# Substitutions in a minibinder against a probable nicotinate-nucleotide adenylyltransferase

The target is a probable nicotinate-nucleotide adenylyltransferase from a Flavobacteriales bacterium.

Target sequence: MKIGLFFGTFNPLHNGHKTIASYMANYSDIDRVIFVISPMSPFKQKAEILEKEHRFKIIKMGINDNSKLQVSDIEFNMPQPSYTFDTLIKIKSQNPENDYIIIMGADNLNDFYMWKNYKQILENYNIYIFPRPGFKIEKKHPNIKLIEGCPLMNISSAVIRQSIKSNIDVSYLIPKKSWQYISLMNFYK

Starting binder: MSAKEKVAEILREYFKKPPAERTDEDDYILLERIDDLYKDLSEEDWEELRKIADEIREENRKKEAAQ

Folding the sequences together gives this model.
């Protein structure tokens, strides 16, 4: 199977993430998308980043209605900080029959060339880029593909977190069951 | 006991600890105990649980202020 890997902190997951993943699974050759959640809490953002177990549950509840979407905690048992190259090796070793495709936003591609072992990543993996407002794709590689049909989603987890803190109703930006859990637990207040 | 009532009991137990004393293990246990219960909750159940959770948090806030 062709499996899309969508790396991120997801603090929290929002409808932009879910829409991108769903689009990739239905309008590309990707069969399923796995959200690969980062366990690391940036030191300077400790008060704003939710514990990884809760972020995992928020994603799991938000995607439960779509059998093409999955979430993985594979990085939770890896040394921190973890590097995407090492995660890719571990994922491939567990299911070597699958072809893994990296999903990333245009905003992350400009920094991709600073990643650990980025040349080996390019040689062994296709990278599908979804558009982001304000970011242009100027350089191409045979294994980098811009998915131009993917909807432009101007939704930010940071804006969502600030809105929740300010008592602004942003439930319309978050999958329903994810929002119910966030609200129940009073997260981000 | 309904799913709502079970979740309310689990939340009361989880919120007994102040946030600073909660561990990753406390979070894992919470999630394991409620994982299957959430699928049976109605919209009304979610709202009632939120009110219950707010009451528990307010009660704990008052206890901490009295110490």
């Amino acid at each position: 199977m062709k499996i899309g890997l969508f790396f991120g902190t997801f603090n929290p997951l929002h409808n932009g993430h879910k829409t991108i993943a769903s689009y990739m699974a239905n309008y590309s050759d990707i069969d399923r998308v796995i959200f690969v959640i980062s366990p690391m809490s940036p030191f300077k953002q400790k008060a704003e980043i939710l514990e990884k177990e809760h972020r995992f549950k928020i994603i799991k509840m938000g995607i439960n209605d779509n059998s093409k979407l999955q979430v993985s905690d594979i990085e939770f048992n890896m040394p921190q900080p973890s590097y995407t190259f090492d995660t890719l090796i571990k994922i491939k070793s567990q299911n070597p029959e699958n072809d893994y495709i990296i999903i990333m936003g245009a905003d992350n591609l400009n920094d991709f060339y600073m990643w650990k072992n980025y040349k080996q990543i390019l040689e062994n993996y296709n990278i599908y880029i979804f558009p982001r407002p304000g970011f242009k794709i100027e350089k191409k590689h045979p294994n980098i593909k811009l998915i131009e049909g993917c909807p432009l989603m101007n939704i930010s987890s940071a804006v969502i977190r600030q809105s929740i803190k300010s008592n602004i109703d942003v439930s319309y930006l978050i999958p329903k069951k994810s929002w119910q859990y966030i609200s129940l637990m009073n997260f981000y207040k | 006991m309904s799913a709502k009532e079970k979740v309310a009991e689990i939340l009361r137990e989880y919120f007994k600890k102040p946030p600073a004393e909660r561990t990753d293990e406390d979070d894992y246990i919470l999630l394991e105990r409620i994982d299957d219960l959430y699928k049976d909750l109605s919209e009304e159940d979610w709202e009632e649980l939120r009110k219950i959770a707010d009451e528990i948090r307010e009660e704990n806030r008052k206890k901490e202020a009295a110490q």

All structures and binding outcomes here are computed predictions, with no affinity measurements behind them.

## Trial 1: D45E

Problem. Each trial alters the best binder so far, called the template. Binder D45, in helix 3, has no steady target contact. What does D45E do?

Solution. It is predicted to be strongly deleterious, leaving no reliable binding pose. The contacts do not explain this.

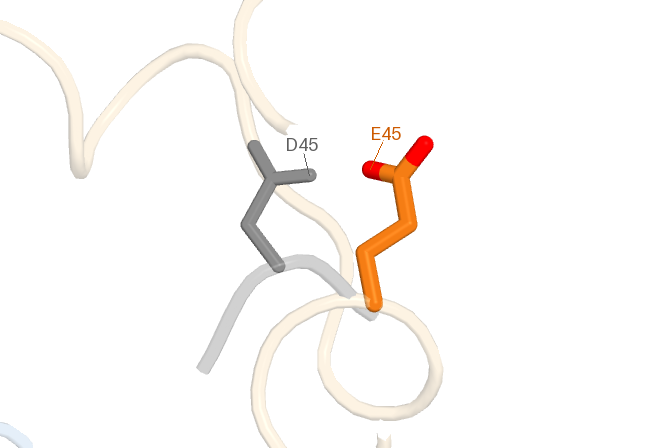
D45E, with no target residue nearby; close-ups show old side chains in gray, new ones in orange and target residues in blue. Only one of the repeated predictions is pictured each time, with dashes for its possible hydrogen bonds; a bond that most other predictions lack is treated as absent in the text.

## Trial 2: D27E + E43F + R57Y

Problem. Binder D27 hydrogen-bonds to target H54, E43 forms a salt bridge with target K176, and R57 hydrogen-bonds to the backbone of target L184. How does replacing them fare?

Solution. The calculation strongly disfavors it and cannot place the binder confidently. Phenylalanine cannot form the salt bridge, though any of the substitutions could be responsible.

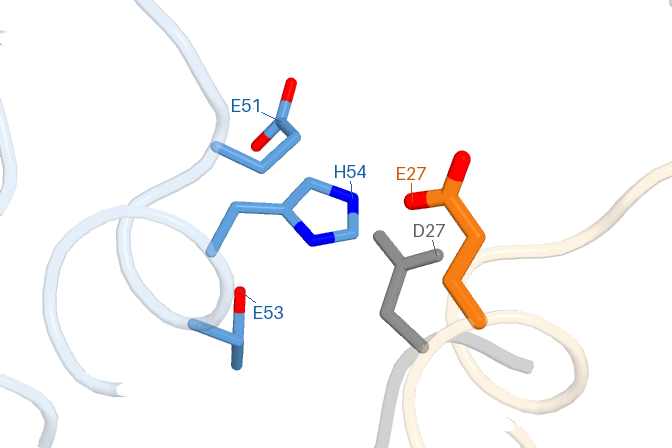
D27E beside target E51, E53 and H54.

## Trial 3: V7L + L31N + S42D

Problem. Binder L31, in helix 2, rests against target E53, K57 and Y181. Its V7 and loop residue S42 make no lasting contact. What is the combined effect?

Solution. The set is predicted to be highly deleterious. No dependable pose emerges, and the loss cannot be assigned to one substitution.

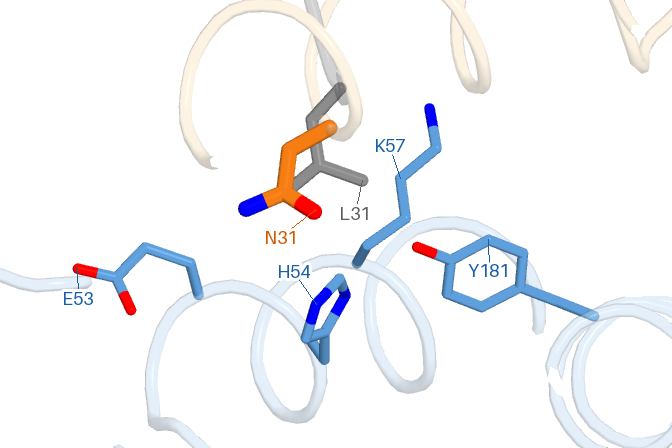
L31N overlaid on the earlier pose, near target E53, K57 and Y181.

## Trial 4: Y14L + L31F + R57L

Problem. Binder Y14, in helix 1, lies against target M185, L31 meets target K57, and R57 bonds to the target backbone. Do these hydrophobic replacements suit?

Solution. They are heavily disfavored by the calculation, and the pose becomes uncertain. Lost hydrogen bonding at 57 or altered packing at 14 and 31 may contribute.

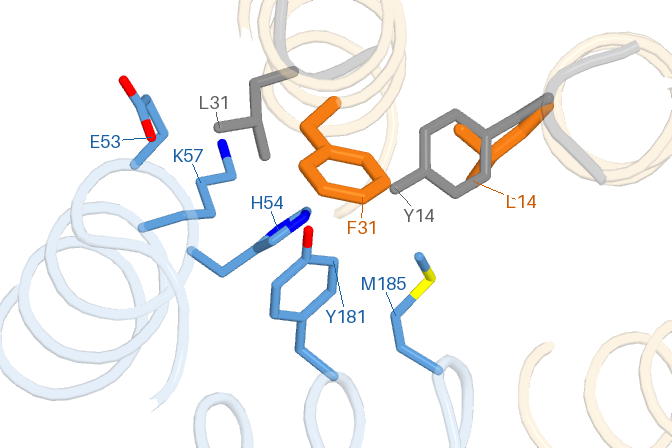
L31F and Y14L overlaid on the earlier pose, near target K57, Y181 and M185.

## Trial 5: R12E + D35L + W46K

Problem. Binder R12 has no steady contact, D35 pairs with target K57, and W46 packs against target M61, Q180 and L184. What follows?

Solution. A large deleterious effect is predicted, with no trustworthy pose. Removing a salt bridge and putting a charge against greasy side chains are both plausible causes.

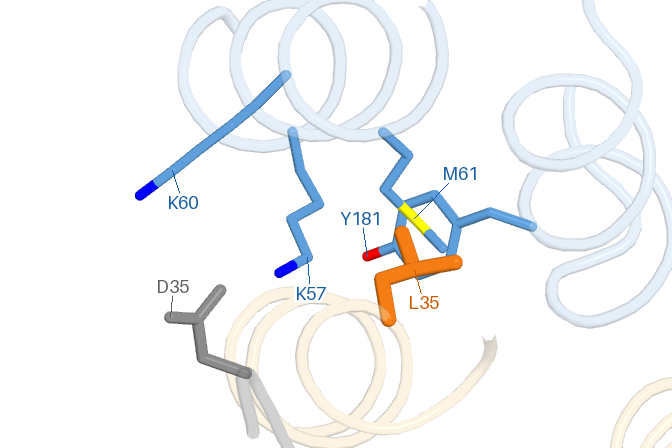
D35L overlaid on the earlier pose, near target K57, K60 and M61.

## Trial 6: F15A + L31Y + A53V

Problem. Binder F15 touches target M185, L31 sits against target E53, K57 and Y181, and A53 grazes target L184. How does resizing them fare?

Solution. The calculation strongly disfavors the variant and settles on no pose. Alanine may leave a gap while tyrosine crowds its site.

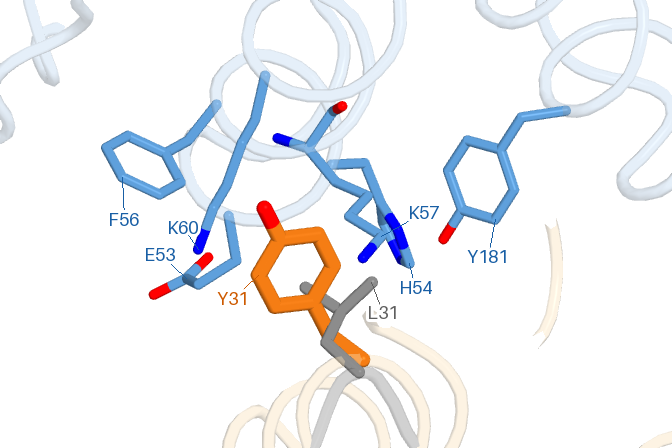
L31Y overlaid on the earlier pose, near target E53, K57 and Y181.

## Trial 7: D36E + W46K + R57Y

Problem. Binder D36 has no regular target partner, while W46 and R57, both in helix 3, contact target L184. What is expected?

Solution. The trio is predicted to be severely deleterious, without a credible pose. Losing the tryptophan, the arginine or both probably undermines the hold of helix 3.

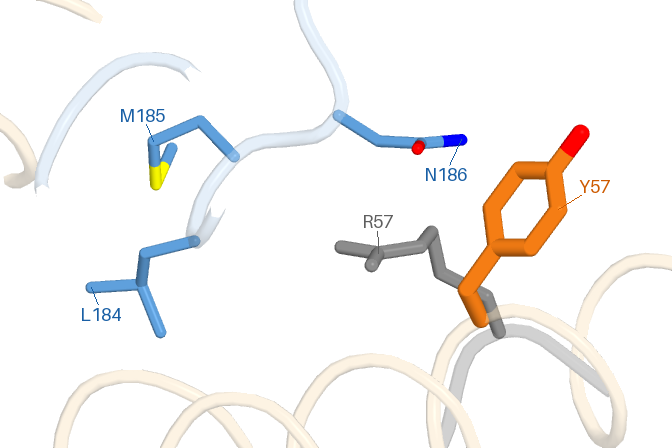
R57Y overlaid on the earlier pose, near target L184, M185 and N186.

## Trial 8: L31N

Problem. Binder L31 packs against target E53, K57 and Y181. What does asparagine do on its own?

Solution. It is favored by the calculation and enters the template. N31 still packs against target K57 and adds hydrogen bonds to target Y181 and the backbone of target E53. A small amide probably satisfies polar groups that leucine could only cover. Trial 3's loss therefore seems to depend on the accompanying substitutions.

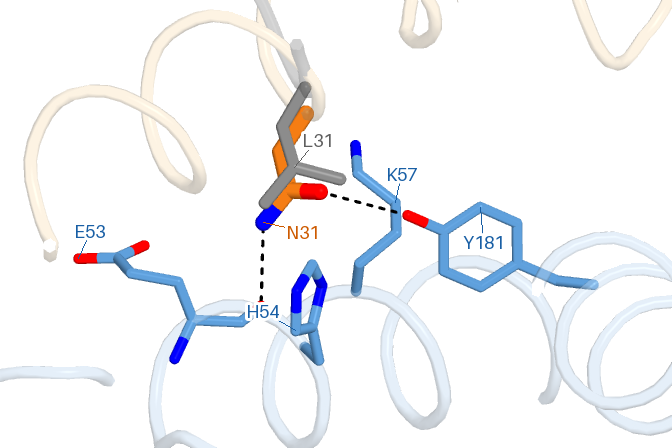
L31N among target E53, H54, K57 and Y181.

## Trial 9: V7L + Y38I + D45E

Problem. Binder Y38, in helix 2, now lies against target M61 and K177. Its V7 and D45 lack steady contacts. How does this set compare?

Solution. It is predicted to be beneficial, and all three substitutions are kept. I38 retains target M61, while binder I34 gains packing on target K57 and binder L49 on target L184, although some hydrogen bonds elsewhere disappear. L7 and E45 remain without partners. A smaller residue at 38 may let the helices settle closer, but its effect is not isolated. The earlier penalty for D45E evidently depends on context.

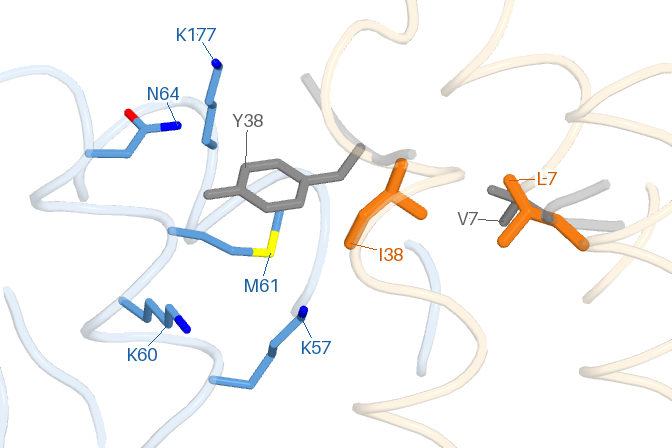
Y38I and V7L, with target K57, M61 and K177.

## Trial 10: D27Q + W46N + R57Y

Problem. Binder D27 hydrogen-bonds to target H54, W46 covers target M61, Q180, Y181 and L184, and R57 reaches target N186. What do the replacements do?

Solution. The calculation disfavors them by a wide margin and finds no reliable pose. Among other possible causes, asparagine offers little of tryptophan's packing surface.

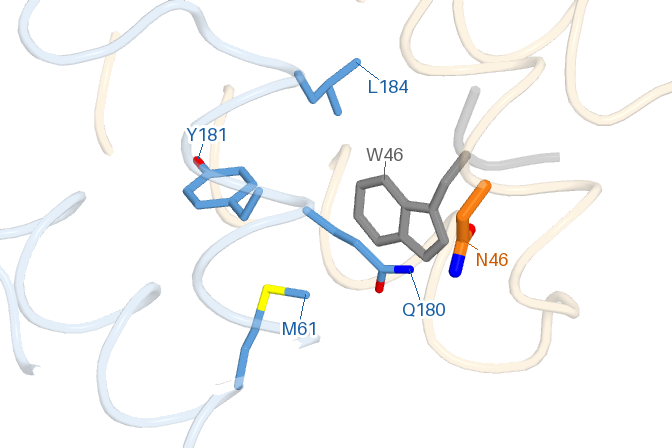
W46N overlaid on the earlier pose, near target M61, Q180, Y181 and L184.

## Trial 11: D36P + S42D + I52L

Problem. None of these binder positions touches the target consistently. Does changing them matter?

Solution. The set is predicted to be neutral, and the template stays. The new residues also lack steady contacts. Binder L11 loses its packing on target L184 and M185, and binder I34 on target Y181, at no evident net cost.

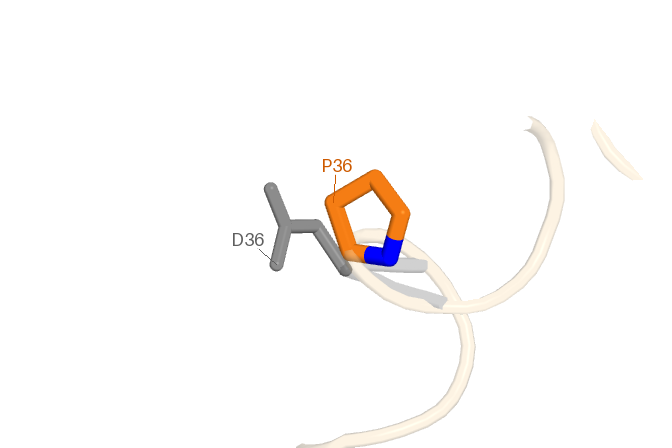
D36P, with no target residue close enough to draw.

## Trial 12: D35W + W46K + R57F

Problem. Binder D35 pairs with target K57, while W46 and R57 engage target L184. How do these substitutions fare?

Solution. They are strongly disfavored by the calculation, with no convincing pose. The lost salt bridge, tryptophan packing and arginine hydrogen bond could each matter.

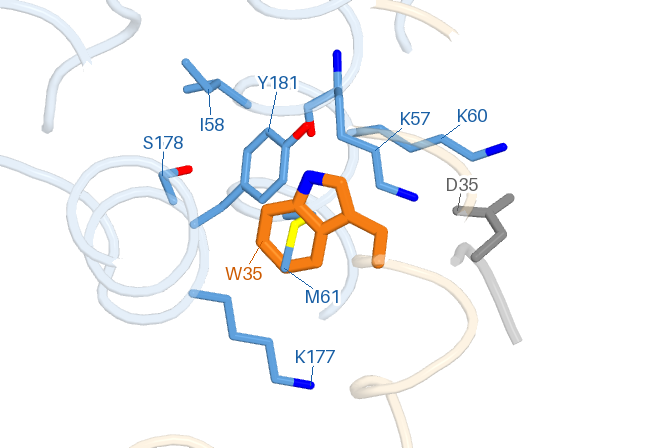
D35W overlaid on the earlier pose, near target K57, K60 and M61.

## Trial 13: Y14R + I34N + D35N

Problem. Binder Y14 now hydrogen-bonds to target H54 while touching target M185. Its I34 packs against target K57 and Y181, and D35 pairs with that lysine. What results?

Solution. The predicted effect is sharply deleterious, leaving the pose unresolved. The set sacrifices nonpolar surface and a complementary charge, and either loss may be costly.

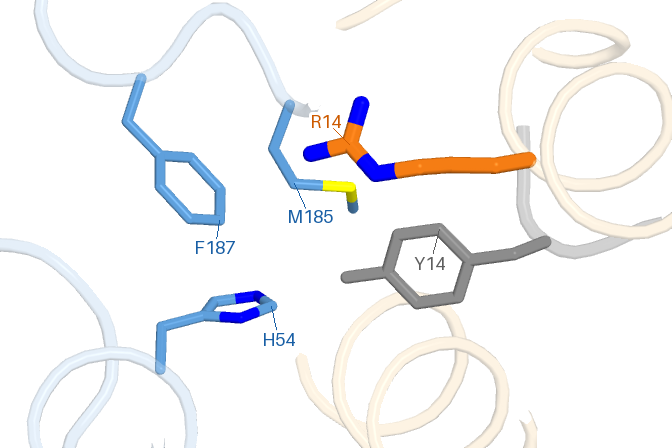
Y14R near target H54, M185 and F187.

## Trial 14: I52L

Problem. Binder I52, in helix 3, has no steady target contact. What does leucine do alone?

Solution. It is strongly disfavored by the calculation. L52 gains no partner, and binder L11 loses its packing on target M185. That contact also vanishes in the neutral trial 11, which includes I52L, so the contacts do not explain the penalty.

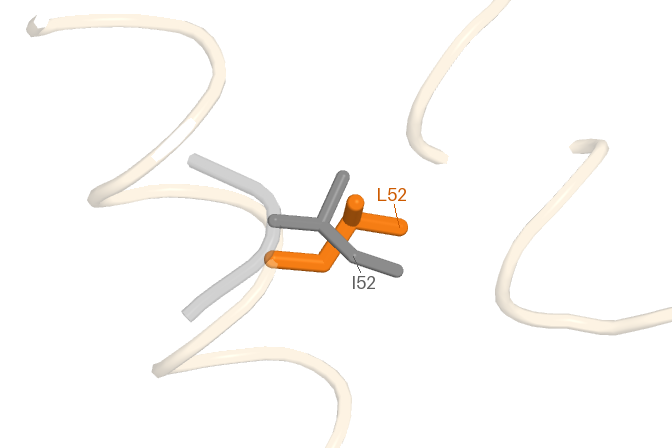
I52L with the old binder overlaid on the new pose and no target residue nearby.

## Trial 15: I34V + K39N + R50V

Problem. Binder I34 packs against target K57 and Y181, K39 brushes target K177, and R50 rests on target S183. What do shorter side chains do?

Solution. Together they are predicted to be beneficial and become part of the template. V50 packs against target L184, while V34 and N39 touch the target only lightly. Binder I38 gains target Y181, and the hydrogen bond to target Q180 passes from binder W46 to E43. Added nonpolar packing and less positive charge near the target's lysines may help, though no substitution is tested separately.

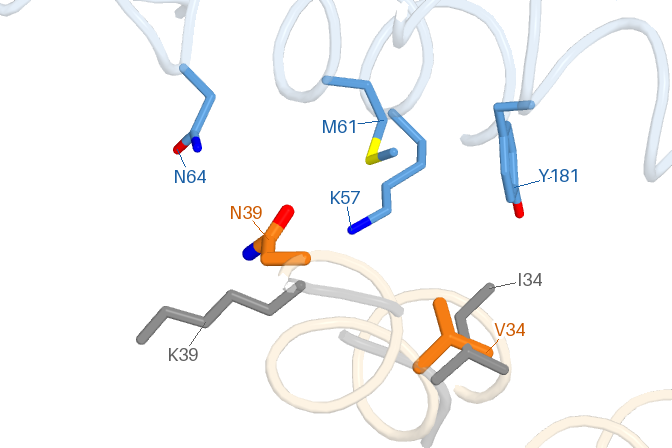
I34V and K39N near target K57, M61, N64 and Y181.

## Trial 16: R57Y

Problem. Binder R57 hydrogen-bonds to the backbone of target L184 and lies against target N186. What does tyrosine do by itself?

Solution. A strongly deleterious effect is predicted. Y57 keeps these contacts, but the pose shifts: binder Y14 loses target H54 and M185, and binder L11 loses target L184. New packing by binder N31 and V34 does not compensate. Arginine's long, flexible side chain may reach the backbone without displacing helix 1, consistent with the poor showing of every variant replacing it so far.

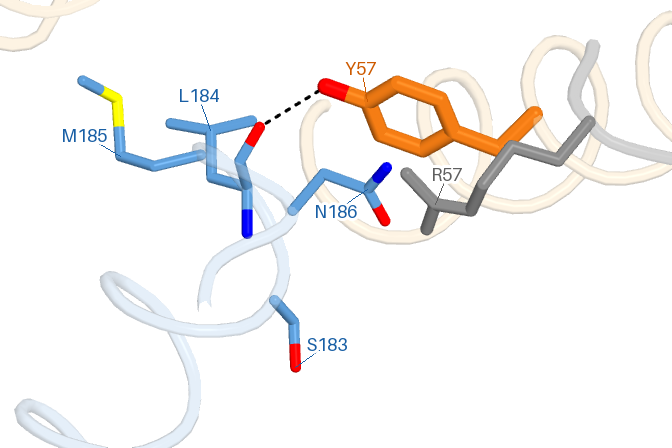
R57Y with the old binder overlaid on the new pose, near target L184, M185 and N186.

## Trial 17: Y14S + I38L + R57V

Problem. Binder Y14 contacts target H54 and M185, I38 meets target M61 and Y181, and R57 bonds to the target backbone. How does this combination fare?

Solution. The calculation heavily disfavors it and yields no secure pose. Serine and valine are probably too short to maintain the old contacts, so I38L cannot be judged separately.

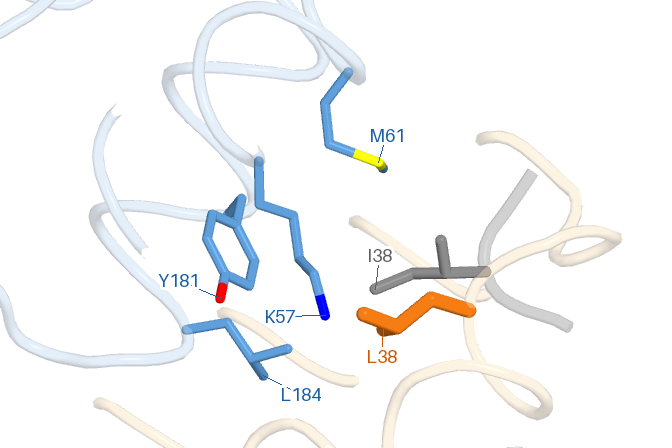
I38L near target M61, Y181 and L184.

## Trial 18: Y14L + Y28F + N31S

Problem. Binder Y14 hydrogen-bonds to target H54, Y28 leans on target E53, and N31 bonds to that glutamate's backbone. What happens?

Solution. The set is predicted to be strongly deleterious, and the binder cannot be placed reliably. Leucine cannot bond to the histidine and serine may fall short of the backbone, but their effects are not separated.

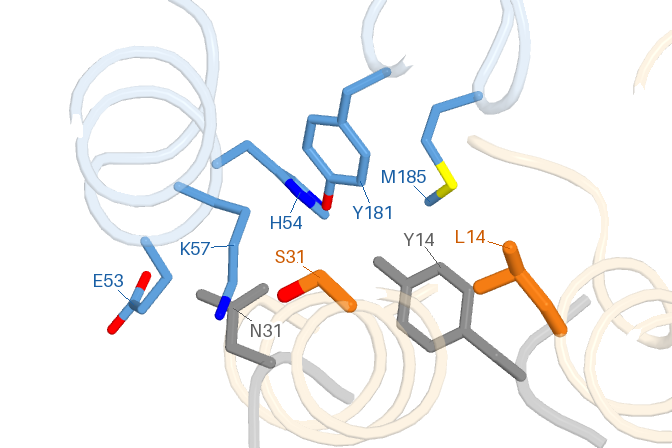
N31S and Y14L near target E53, H54, K57 and M185.

## The resulting design

The best design comes from trial 15 and carries V7L + L31N + I34V + Y38I + K39N + D45E + R50V. The calculation favors it far above the starting binder and models its interface confidently.

Final binder: MSAKEKLAEILREYFKKPPAERTDEDDYILNERVDDLINDLSEEEWEELVKIADEIREENRKKEAAQ

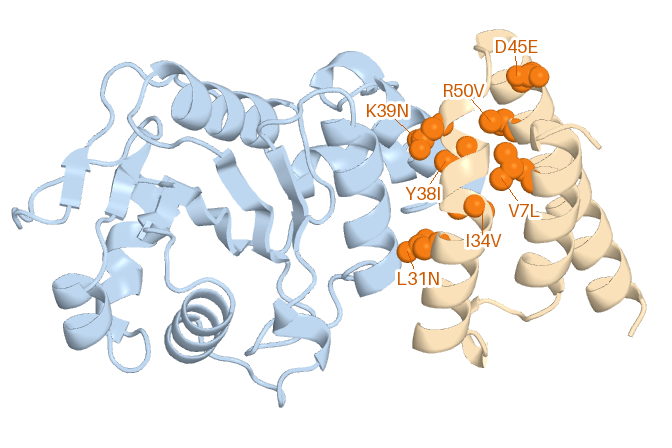
The final complex, with the target pale blue, the binder pale orange and side chains that differ from the start as orange spheres.

## What this target wants

The predictions favor nonpolar cover for target L184 and M185, supplied by binder L11, Y14, F15, W46, L49 and V50, with binder I38 against target M61 and Y181. They also favor acidic partners for the target's lysines: binder D24 for K52, D35 for K57 and K60, and E43 for K176.

On the binder, position 31 prefers asparagine, which bonds to the backbone of target E53, and position 57 prefers arginine, which bonds to the backbone of target L184. Single substitutions support both preferences. Binder Y14 and D27 provide hydrogen bonds to target H54.

The predictions discourage tyrosine at binder position 57. On weaker evidence from combined substitutions, they also discourage aromatics at 31, polar replacements for W46, loss of the acid at 35 and replacement of Y14. Even positions without target contacts, such as 45 and 52, need checking in each new template.